# A nanobody against a polar, acidic protein surface

Acidic and amide side chains are well hydrated, so a binder that covers them must replace their water with well-placed hydrogen bonds or opposite charges. That was the problem posed by this site on the ribosomal subunit interface protein from Mycoplasmatota, where a helical surface rich in aspartate, asparagine and glutamine lay beside loops and the N-terminus. None of these binders was made or assayed, and all structures and binding effects are predictions.

Target sequence, possibly one domain of the protein: MNFTIRWKDCKKSDAIANHLQNKMDNFQDFHFVEDDGKVEIVYYAKQNKYTCRMNVHVKTKGIIRAEANAYDVITSINDCANKITDQLRRVKTQFKDR

Starting nanobody: QVQLQESGGGLEQAGDSLRLSCAASGLTYNVPVAGWFRQAPGKEREFVAYISFSGKRTYYTNSVKGRFTISRDNAKNTVYLQMNSLKPEDTAVYYCARTSRSRGPEREELYIYWGQGTQVTVSS

Predicted structure:
């Protein structure tokens, strides 16, 4: 999948970018997921938390969005990706019923 | 900036096997899809195979199906082409390439970064 990463108040990391790439690539197991996405990674120092936001383009449905917060960045990414996958499963059911 | 380097080309006899490697340097997360192309003397460059970032999705041109296997090691940022049961028709310069596109990645014009190529020669 083609996607951009915005890093806010946290350092860029090849390991995190590779983890994100794997998650975004898995969304394309759903054939209706388009080839464009956006990811934002934000660190909130006062709360000592990371936020992951994902935007995924879905044919006929537009943009699916999710957000997750966690004390570590990998957990925030995994939780955000799970929320996107849950939405994609619901979209898949709609295509099968129609 | 991404730089790609192929290796492992050489002279083989028909029926032999050869493994090509494509090492990438730089940040490749924006170009996760990897492909192999080849160009025989006097012919246009043609698609051989591609692989998704996860490795779950692969696709091969018909003339190499069942003989060639594309794979990757993302920890080494390297893509491989295992070429079994080589034929004289496989003689070409082999190029690795990277694209951001997961749809239609057999299309050469979608590939952004290219290696310089490695020669594979198969004699009968």
């Amino acid at each position: 999948m083609n996607f951009t990463i915005r890093w806010k108040d946290c350092k860029k990391s090849d390991a995190i970018a590779n983890h994100l790439q794997n998650k975004m690539d898995n969304f394309q197991d759903f054939h209706f997921v388009e080839d464009d996405g956006k990811v934002e990674i934000v660190y909130y120092a006062k709360q000592n938390k990371y936020t992951c936001r994902m935007n995924v383009h879905v044919k006929t449905k537009g943009i699916i969005r999710a957000e997750a917060n966690a004390y570590d960045v990998i957990t925030s990414i995994n939780d955000c990706a799970n929320k996107i996958t849950d939405q994609l499963r619901r979209v898949k059911t709609q295509f099968k019923d129609r | 900036q991404v730089q790609l380097q192929e290796s492992g080309g050489g002279l083989e006899q028909a029926g032999d096997s050869l493994r090509l490697s494509c090492a990438a340097s730089g940040l490749t997360y924006n170009v996760p899809v990897a492909g192999w192309f080849r160009q025989a003397p006097g012919k246009e460059r043609e698609f051989v195979a591609y692989i998704s970032f996860s490795g779950k999705r692969t696709y091969y041109t018909n003339s190499v199906k069942g003989r060639f296997t594309i794979s990757r090691d993302n920890a080494k940022n390297t893509v491989y082409l295992q070429m079994n049961s080589l034929k004289p028709e496989d003689t070409a310069v082999y190029y690795c390439a990277r694209t951001s596109r997961s749809r239609g990645p057999e299309r050469e014009e979608l590939y952004i970064y290219w290696g310089q190529g490695t020669q594979v020669t198969v004699s009968s």

Residues are numbered sequentially along each chain, without an antibody numbering scheme. Each trial altered the best design so far, called the reference, and was compared with it.

## CDR3 at the target loops, CDR2 on the helix

Trial 1 put tyrosine in place of the binder's Arg101, and the modelled interaction got weaker. Arginine had formed salt bridges with target Asp35 and Asp36, which neutral tyrosine cannot do. The variant had no reliable pose, so lost charge pairing is an inferred cause.

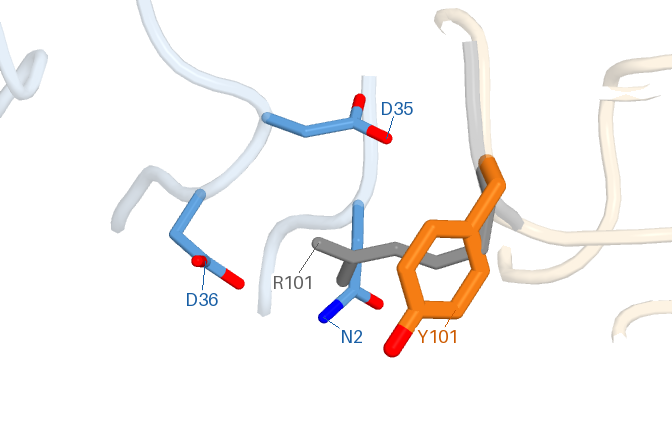
Tyrosine (orange) in place of Arg101 (gray), overlaid on the earlier pose near target Asn2, Asp35 and Asp36 (blue). The close-ups each come from a single predicted structure, whose polar contacts are dashed; the description keeps to bonds found in a majority of the models.

Trial 2, with phenylalanine in place of Ser100 and aspartate in place of Ser102, ranked far worse. Ser100 had paired backbone to backbone with target Asn2, while Ser102 had hydrogen-bonded to target Gln28, Asp35 and the Met1 backbone. Crowding or repulsion from Asp35 could be responsible, but the pose was uncertain and the substitutions cannot be separated.

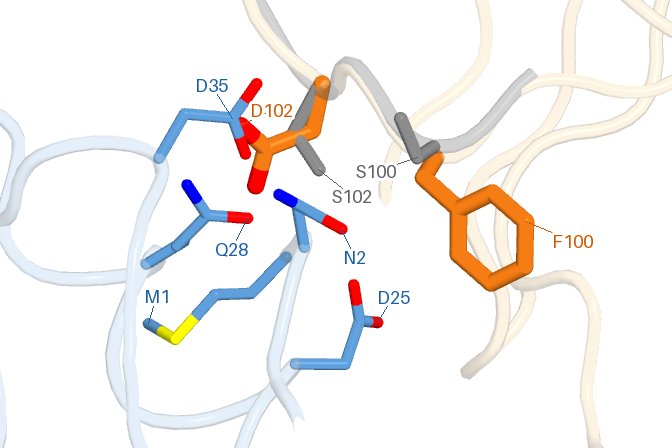
Phe100 and Asp102 overlaid on the earlier pose, with target Met1, Asn2, Gln28 and Asp35.

Glutamine in place of Phe53, in trial 3, was expected to hurt greatly. The ring had rested on Asn18, Gln21 and Asn22 of the target helix. No dependable pose emerged, but even polar residues offer surfaces for packing, which a flexible amide probably covered less well.

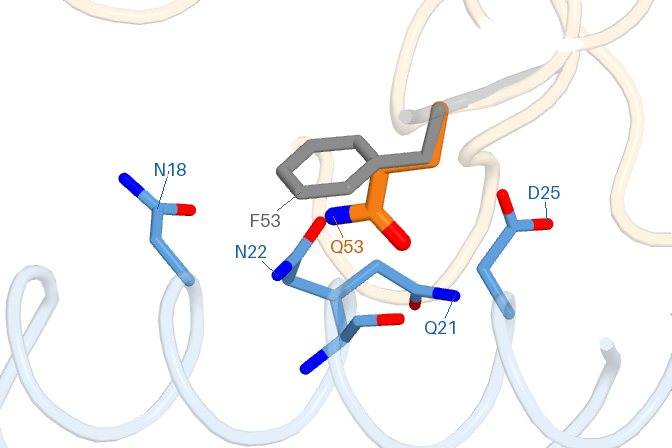
Glutamine in place of Phe53, overlaid on the earlier pose beside target Asn18, Gln21 and Asn22.

In trial 4, arginine in place of Ser102 made the modelled interaction much weaker, and the binder could not be placed with confidence. Despite the attractive charge of target Asp35, arginine was probably too long to reproduce serine's close hydrogen bonds.

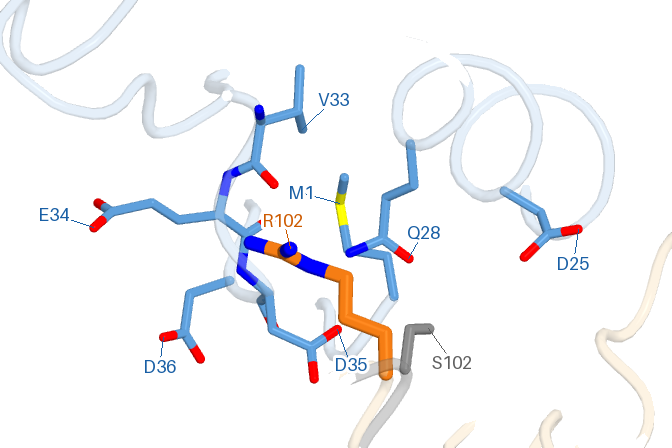
Arginine in place of Ser102, overlaid on the earlier pose near target Met1, Gln28 and Asp35.

Trial 5 tried glycine in place of Ser54 and ranked worse. Serine had bonded to target Asp25 through both backbone and hydroxyl. Glycine removes the hydroxyl and loosens the loop, either of which might explain the result, although its pose was unresolved.

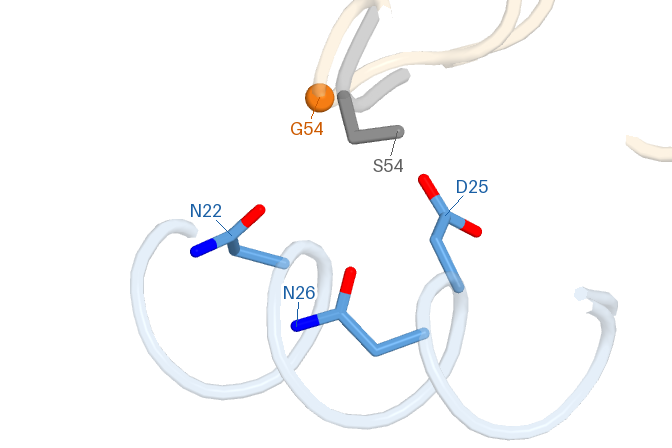
Glycine in place of Ser54, near target Asn22, Asp25 and Asn26.

With methionine in place of Ser100, trial 6 ranked far worse and gave no trustworthy pose. A longer, nonpolar side chain may have disturbed the close backbone pairing with target Asn2.

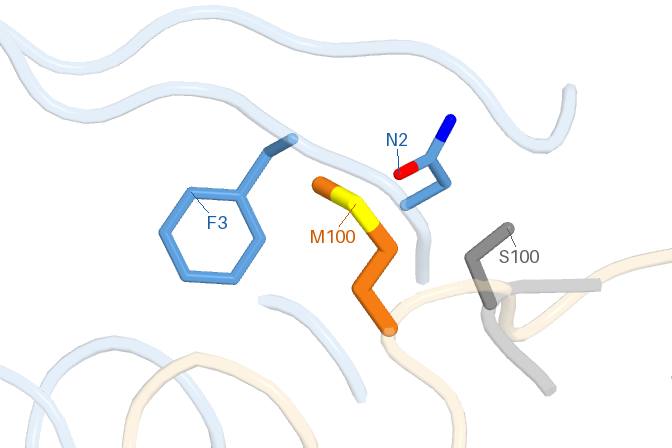
Methionine in place of Ser100, beside target Asn2 and Phe3.

Leucine in place of Arg101 was expected to hurt badly in trial 7. The pose was again uncertain, but like tyrosine, leucine offered no charge to target Asp35 and Asp36. The starting design remained the reference.

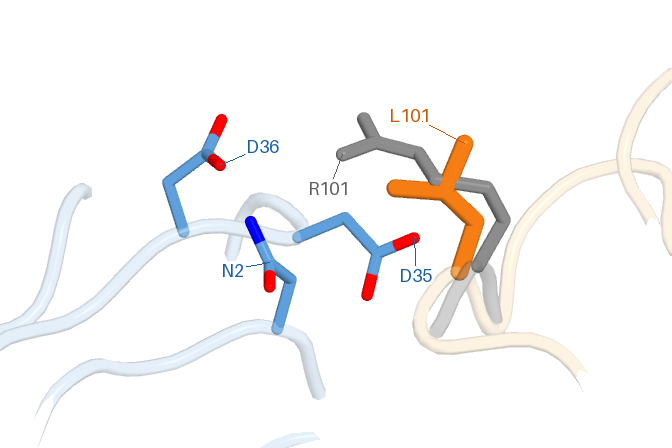
Leucine in place of Arg101, overlaid on the earlier pose near target Asp35 and Asp36.

## CDR1 and CDR2 along the helix

Trial 8 combined arginine in place of Leu27 with asparagine in place of Ser54, and the modelled interaction got stronger. Where leucine had only packed against target Asp14, arginine formed a salt bridge. Asn54 kept the backbone bond to target Asp25, packed against it, and reached target Asn26 with a hydrogen bond, while the binder's Arg103 lost its bond to the target His31 backbone. Either substitution could have supplied the gain, and both entered the reference.

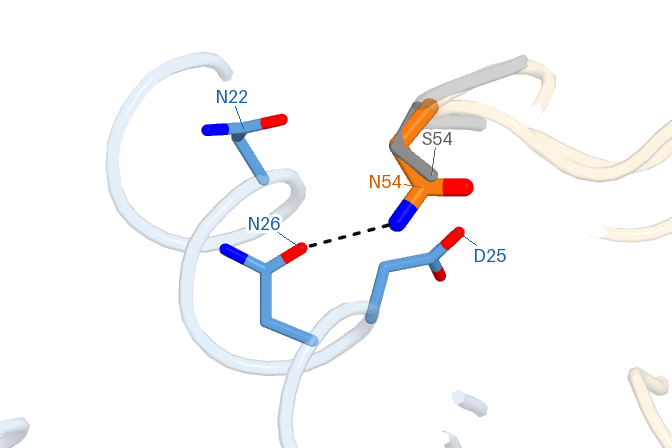
Asparagine in place of Ser54, with target Asn22, Asp25 and Asn26.

Phenylalanine in place of Tyr29 left the ranking about level in trial 9. Both rings packed on target Ala17, phenylalanine also touched target Ile5, and the binder's Lys56 gained a bond to target Asn26. The hydroxyl seemed dispensable, but the reference kept tyrosine.

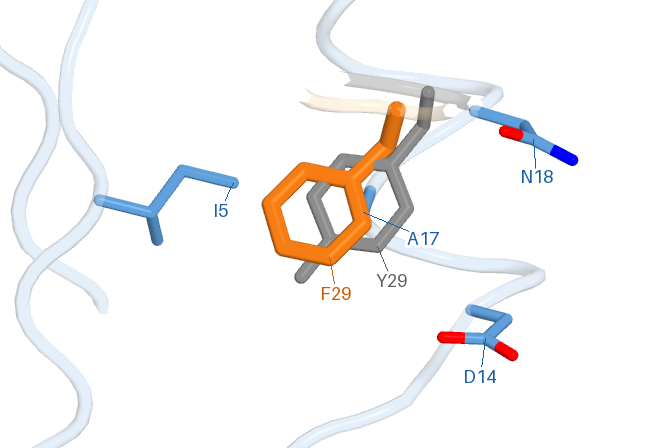
Phenylalanine in place of Tyr29, near target Ile5, Asp14 and Ala17.

## The acidic residues of the loop and helix

Trial 10, lysine in place of Arg101, made little predicted difference and was not retained. The salt bridge to target Asp36 gave way to a glancing contact with Asp35, to which the binder's Ser102 gained a hydrogen bond. Alongside the tyrosine and leucine results, this suggested that positive charge mattered more than a particular salt bridge.

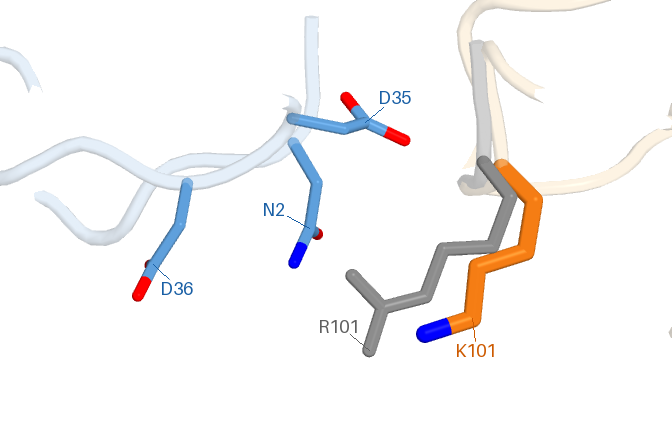
Lysine in place of Arg101, near target Asp35 and Asp36.

In trial 11, tyrosine in place of Arg57 made the modelled interaction much stronger. Arginine had bridged to target Asp25 at the start, but in this reference it only grazed Gln28. Tyrosine packed on target Asp25, Asn26 and Gln28, and hydrogen-bonded to the Asp29 side chain and the backbones of Asp25, Asn26 and Asp29. A rigid ring with a polar tip apparently suited this end of the helix.

Elsewhere, the binder's Asn54 gained packing on target Asn22, while its Arg101 lost the bridge to target Asp36 and its Ser102 the bond to target Gln28. Tyr57 was carried forward.

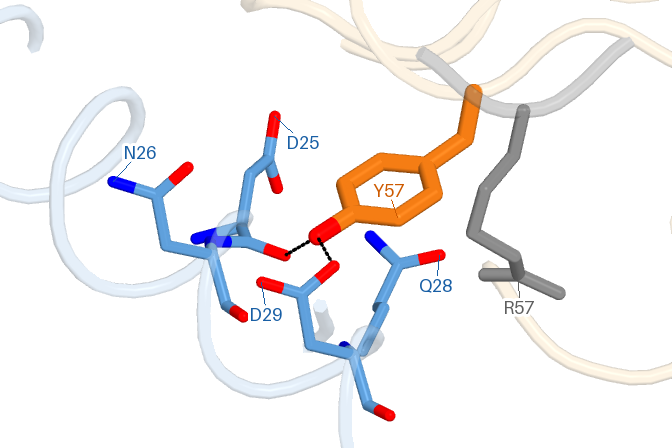
Tyrosine in place of Arg57, with target Asp25, Asn26, Gln28 and Asp29.

## Further along CDR3

Valine in place of Pro105 was expected to help in trial 12, and it joined the reference. Neither residue made lasting contact with the target, so direct contacts do not explain the gain. The binder's Ser100 acquired a hydrogen bond to target Asn2, perhaps because removing proline let the loop settle differently.

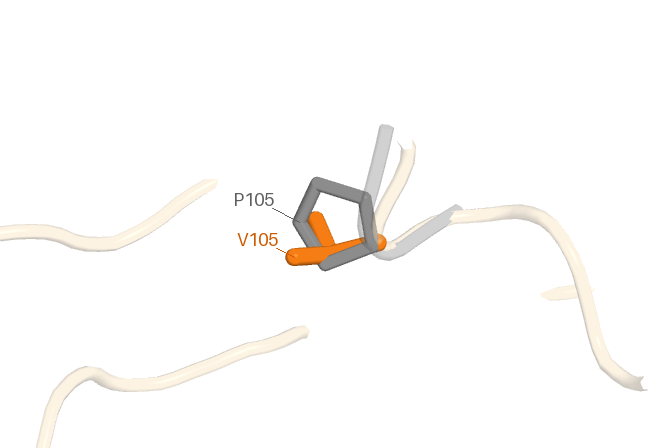
Valine in place of Pro105, with no target residue close enough to be drawn.

## The end of the helix and its neighboring loops

Trial 13 placed histidine in place of Tyr57 and ranked worse. Histidine still packed on target Gln28 and bonded to Asp29, but lost the backbone bonds and the packing on Asp25 and Asn26. The smaller ring probably lacked the reach.

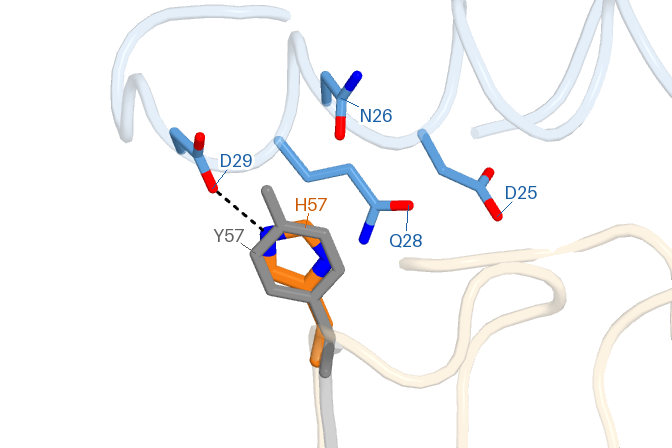
Histidine in place of Tyr57, beside target Asp25, Asn26, Gln28 and Asp29.

The modelled interaction weakened sharply in trial 14, with asparagine in place of Tyr57. No reliable pose was found, but the trend from tyrosine through histidine to asparagine suggested that hydrogen bonding needed the support of a large ring.

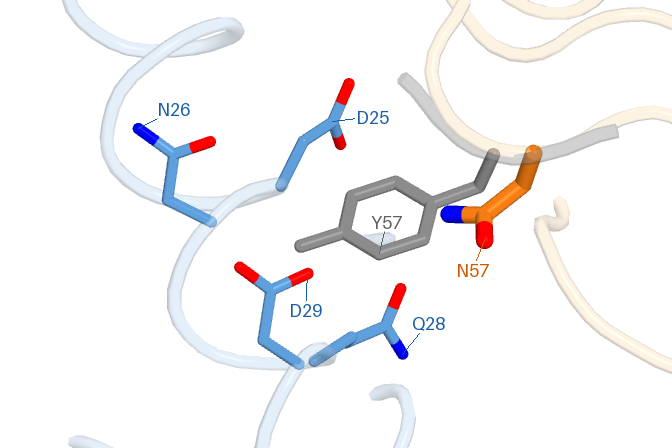
Asparagine in place of Tyr57, near target Asp25, Asn26, Gln28 and Asp29.

Tyrosine in place of Arg103 ranked far worse in trial 15 and left the pose in doubt. Arginine had bonded to the target Val33 backbone, packed on Asp35 and bonded to it through its own backbone. A stiff, neutral ring presumably could not match that flexible, positive donor.

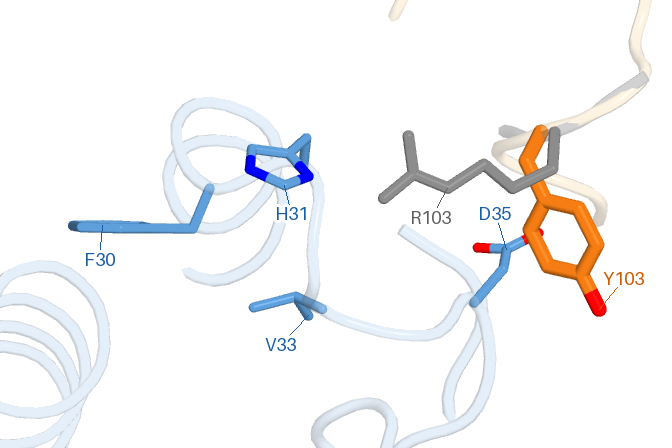
Tyrosine in place of Arg103, overlaid on the earlier pose near target His31, Val33 and Asp35.

For trial 16, methionine in place of Asn54 was expected to hurt severely. Asparagine had bonded to target Asn26 and the Asn22 backbone, besides its own backbone bond to Asp25. The new pose was uncertain, but methionine shared glycine's lack of a good side-chain hydrogen bond donor.

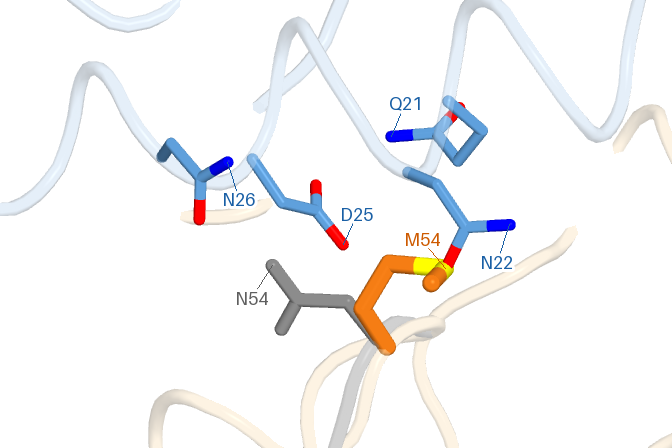
Methionine in place of Asn54, overlaid on the earlier pose near target Asn22, Asp25 and Asn26.

Trial 17 paired aspartate in place of Tyr57 with alanine in place of Ser100 and ranked far worse, without a credible pose. It exchanged the ring for a negative charge near target Asp25 and Asp29, and removed the hydroxyl beside target Asn2. How much each substitution cost is unknown.

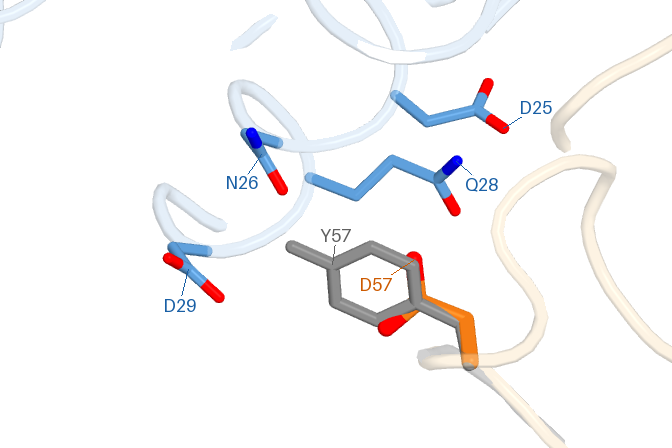
Aspartate in place of Tyr57, overlaid on the earlier pose near target Asp25, Gln28 and Asp29.

With tyrosine in place of Lys56 in trial 18, the modelled interaction became much weaker. Losing lysine's salt bridge to target Asp29 is the likely reason, though no firm pose was available to check.

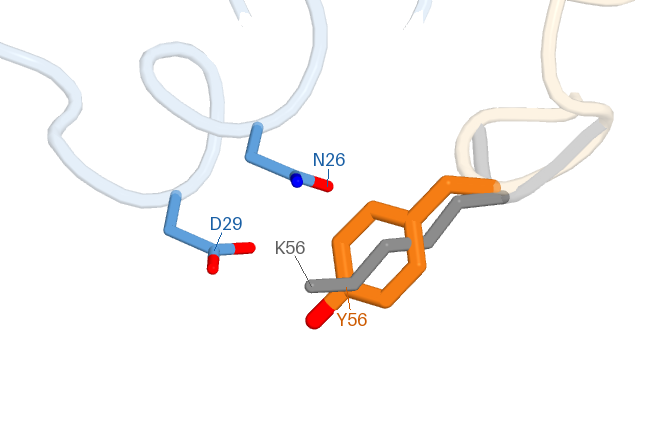
Tyrosine in place of Lys56, overlaid on the earlier pose beside target Asn26 and Asp29.

Trial 19, tryptophan in place of Ser102, ranked far worse. Tryptophan kept the backbone bond to target Asp35, packed on Met1, Gln28 and Asp35, and added bonds to the latter two. However, the binder's Tyr57 lost its packing on target Asp25 and its bond to the Asn26 backbone, and its Ser100 lost the bond to target Asn2. The added bulk apparently made local contacts at the expense of the wider fit.

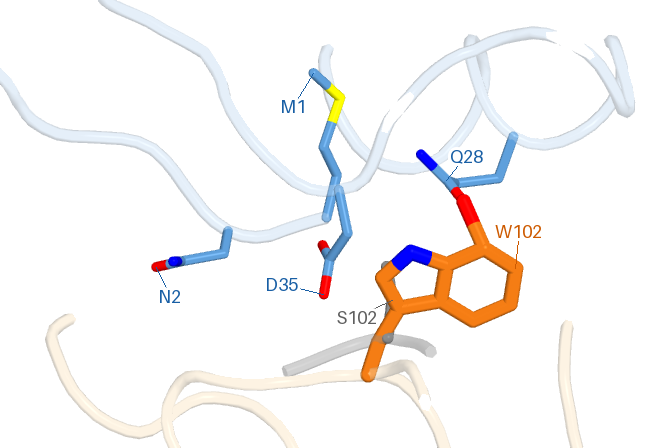
Tryptophan in place of Ser102, with target Met1, Asn2, Gln28 and Asp35.

## What the target asks of a binder

The best design came from trial 12 and carried Arg27, Asn54, Tyr57 and Val105. It ranked far better than the start, and its interface was predicted with confidence.

Final nanobody: QVQLQESGGGLEQAGDSLRLSCAASGRTYNVPVAGWFRQAPGKEREFVAYISFNGKYTYYTNSVKGRFTISRDNAKNTVYLQMNSLKPEDTAVYYCARTSRSRGVEREELYIYWGQGTQVTVSS

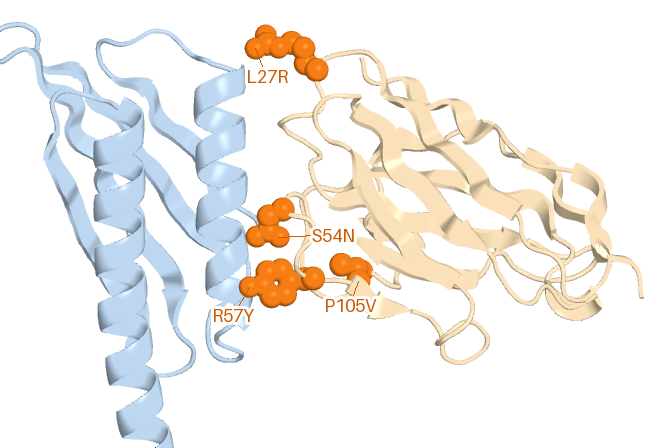
The final complex, with the target pale blue, the binder pale orange and the substituted side chains as orange spheres.

Along the target helix, the predictions favor a tightly specified CDR2: an aromatic ring at binder position 53, a small hydrogen-bonding side chain at 54, lysine at 56 facing target Asp29, and tyrosine at 57 spanning target Asp25 to Asp29. In CDR1, either tyrosine or phenylalanine served at 29. Arg27 paired with target Asp14, although its benefit was never separated from that of Asn54.

In CDR3, the predictions favor serines at 100 and 102, arginine at 103, and valine over proline at 105. Positive charge at 101 was preferred in the earlier designs, though Arg101 made no steady contact in the final one. They argue against bulk at 100 or 102, smaller residues at 57, loss of side-chain hydrogen bonding at 54, and neutral replacements for the positive charges at 56, 101 and 103.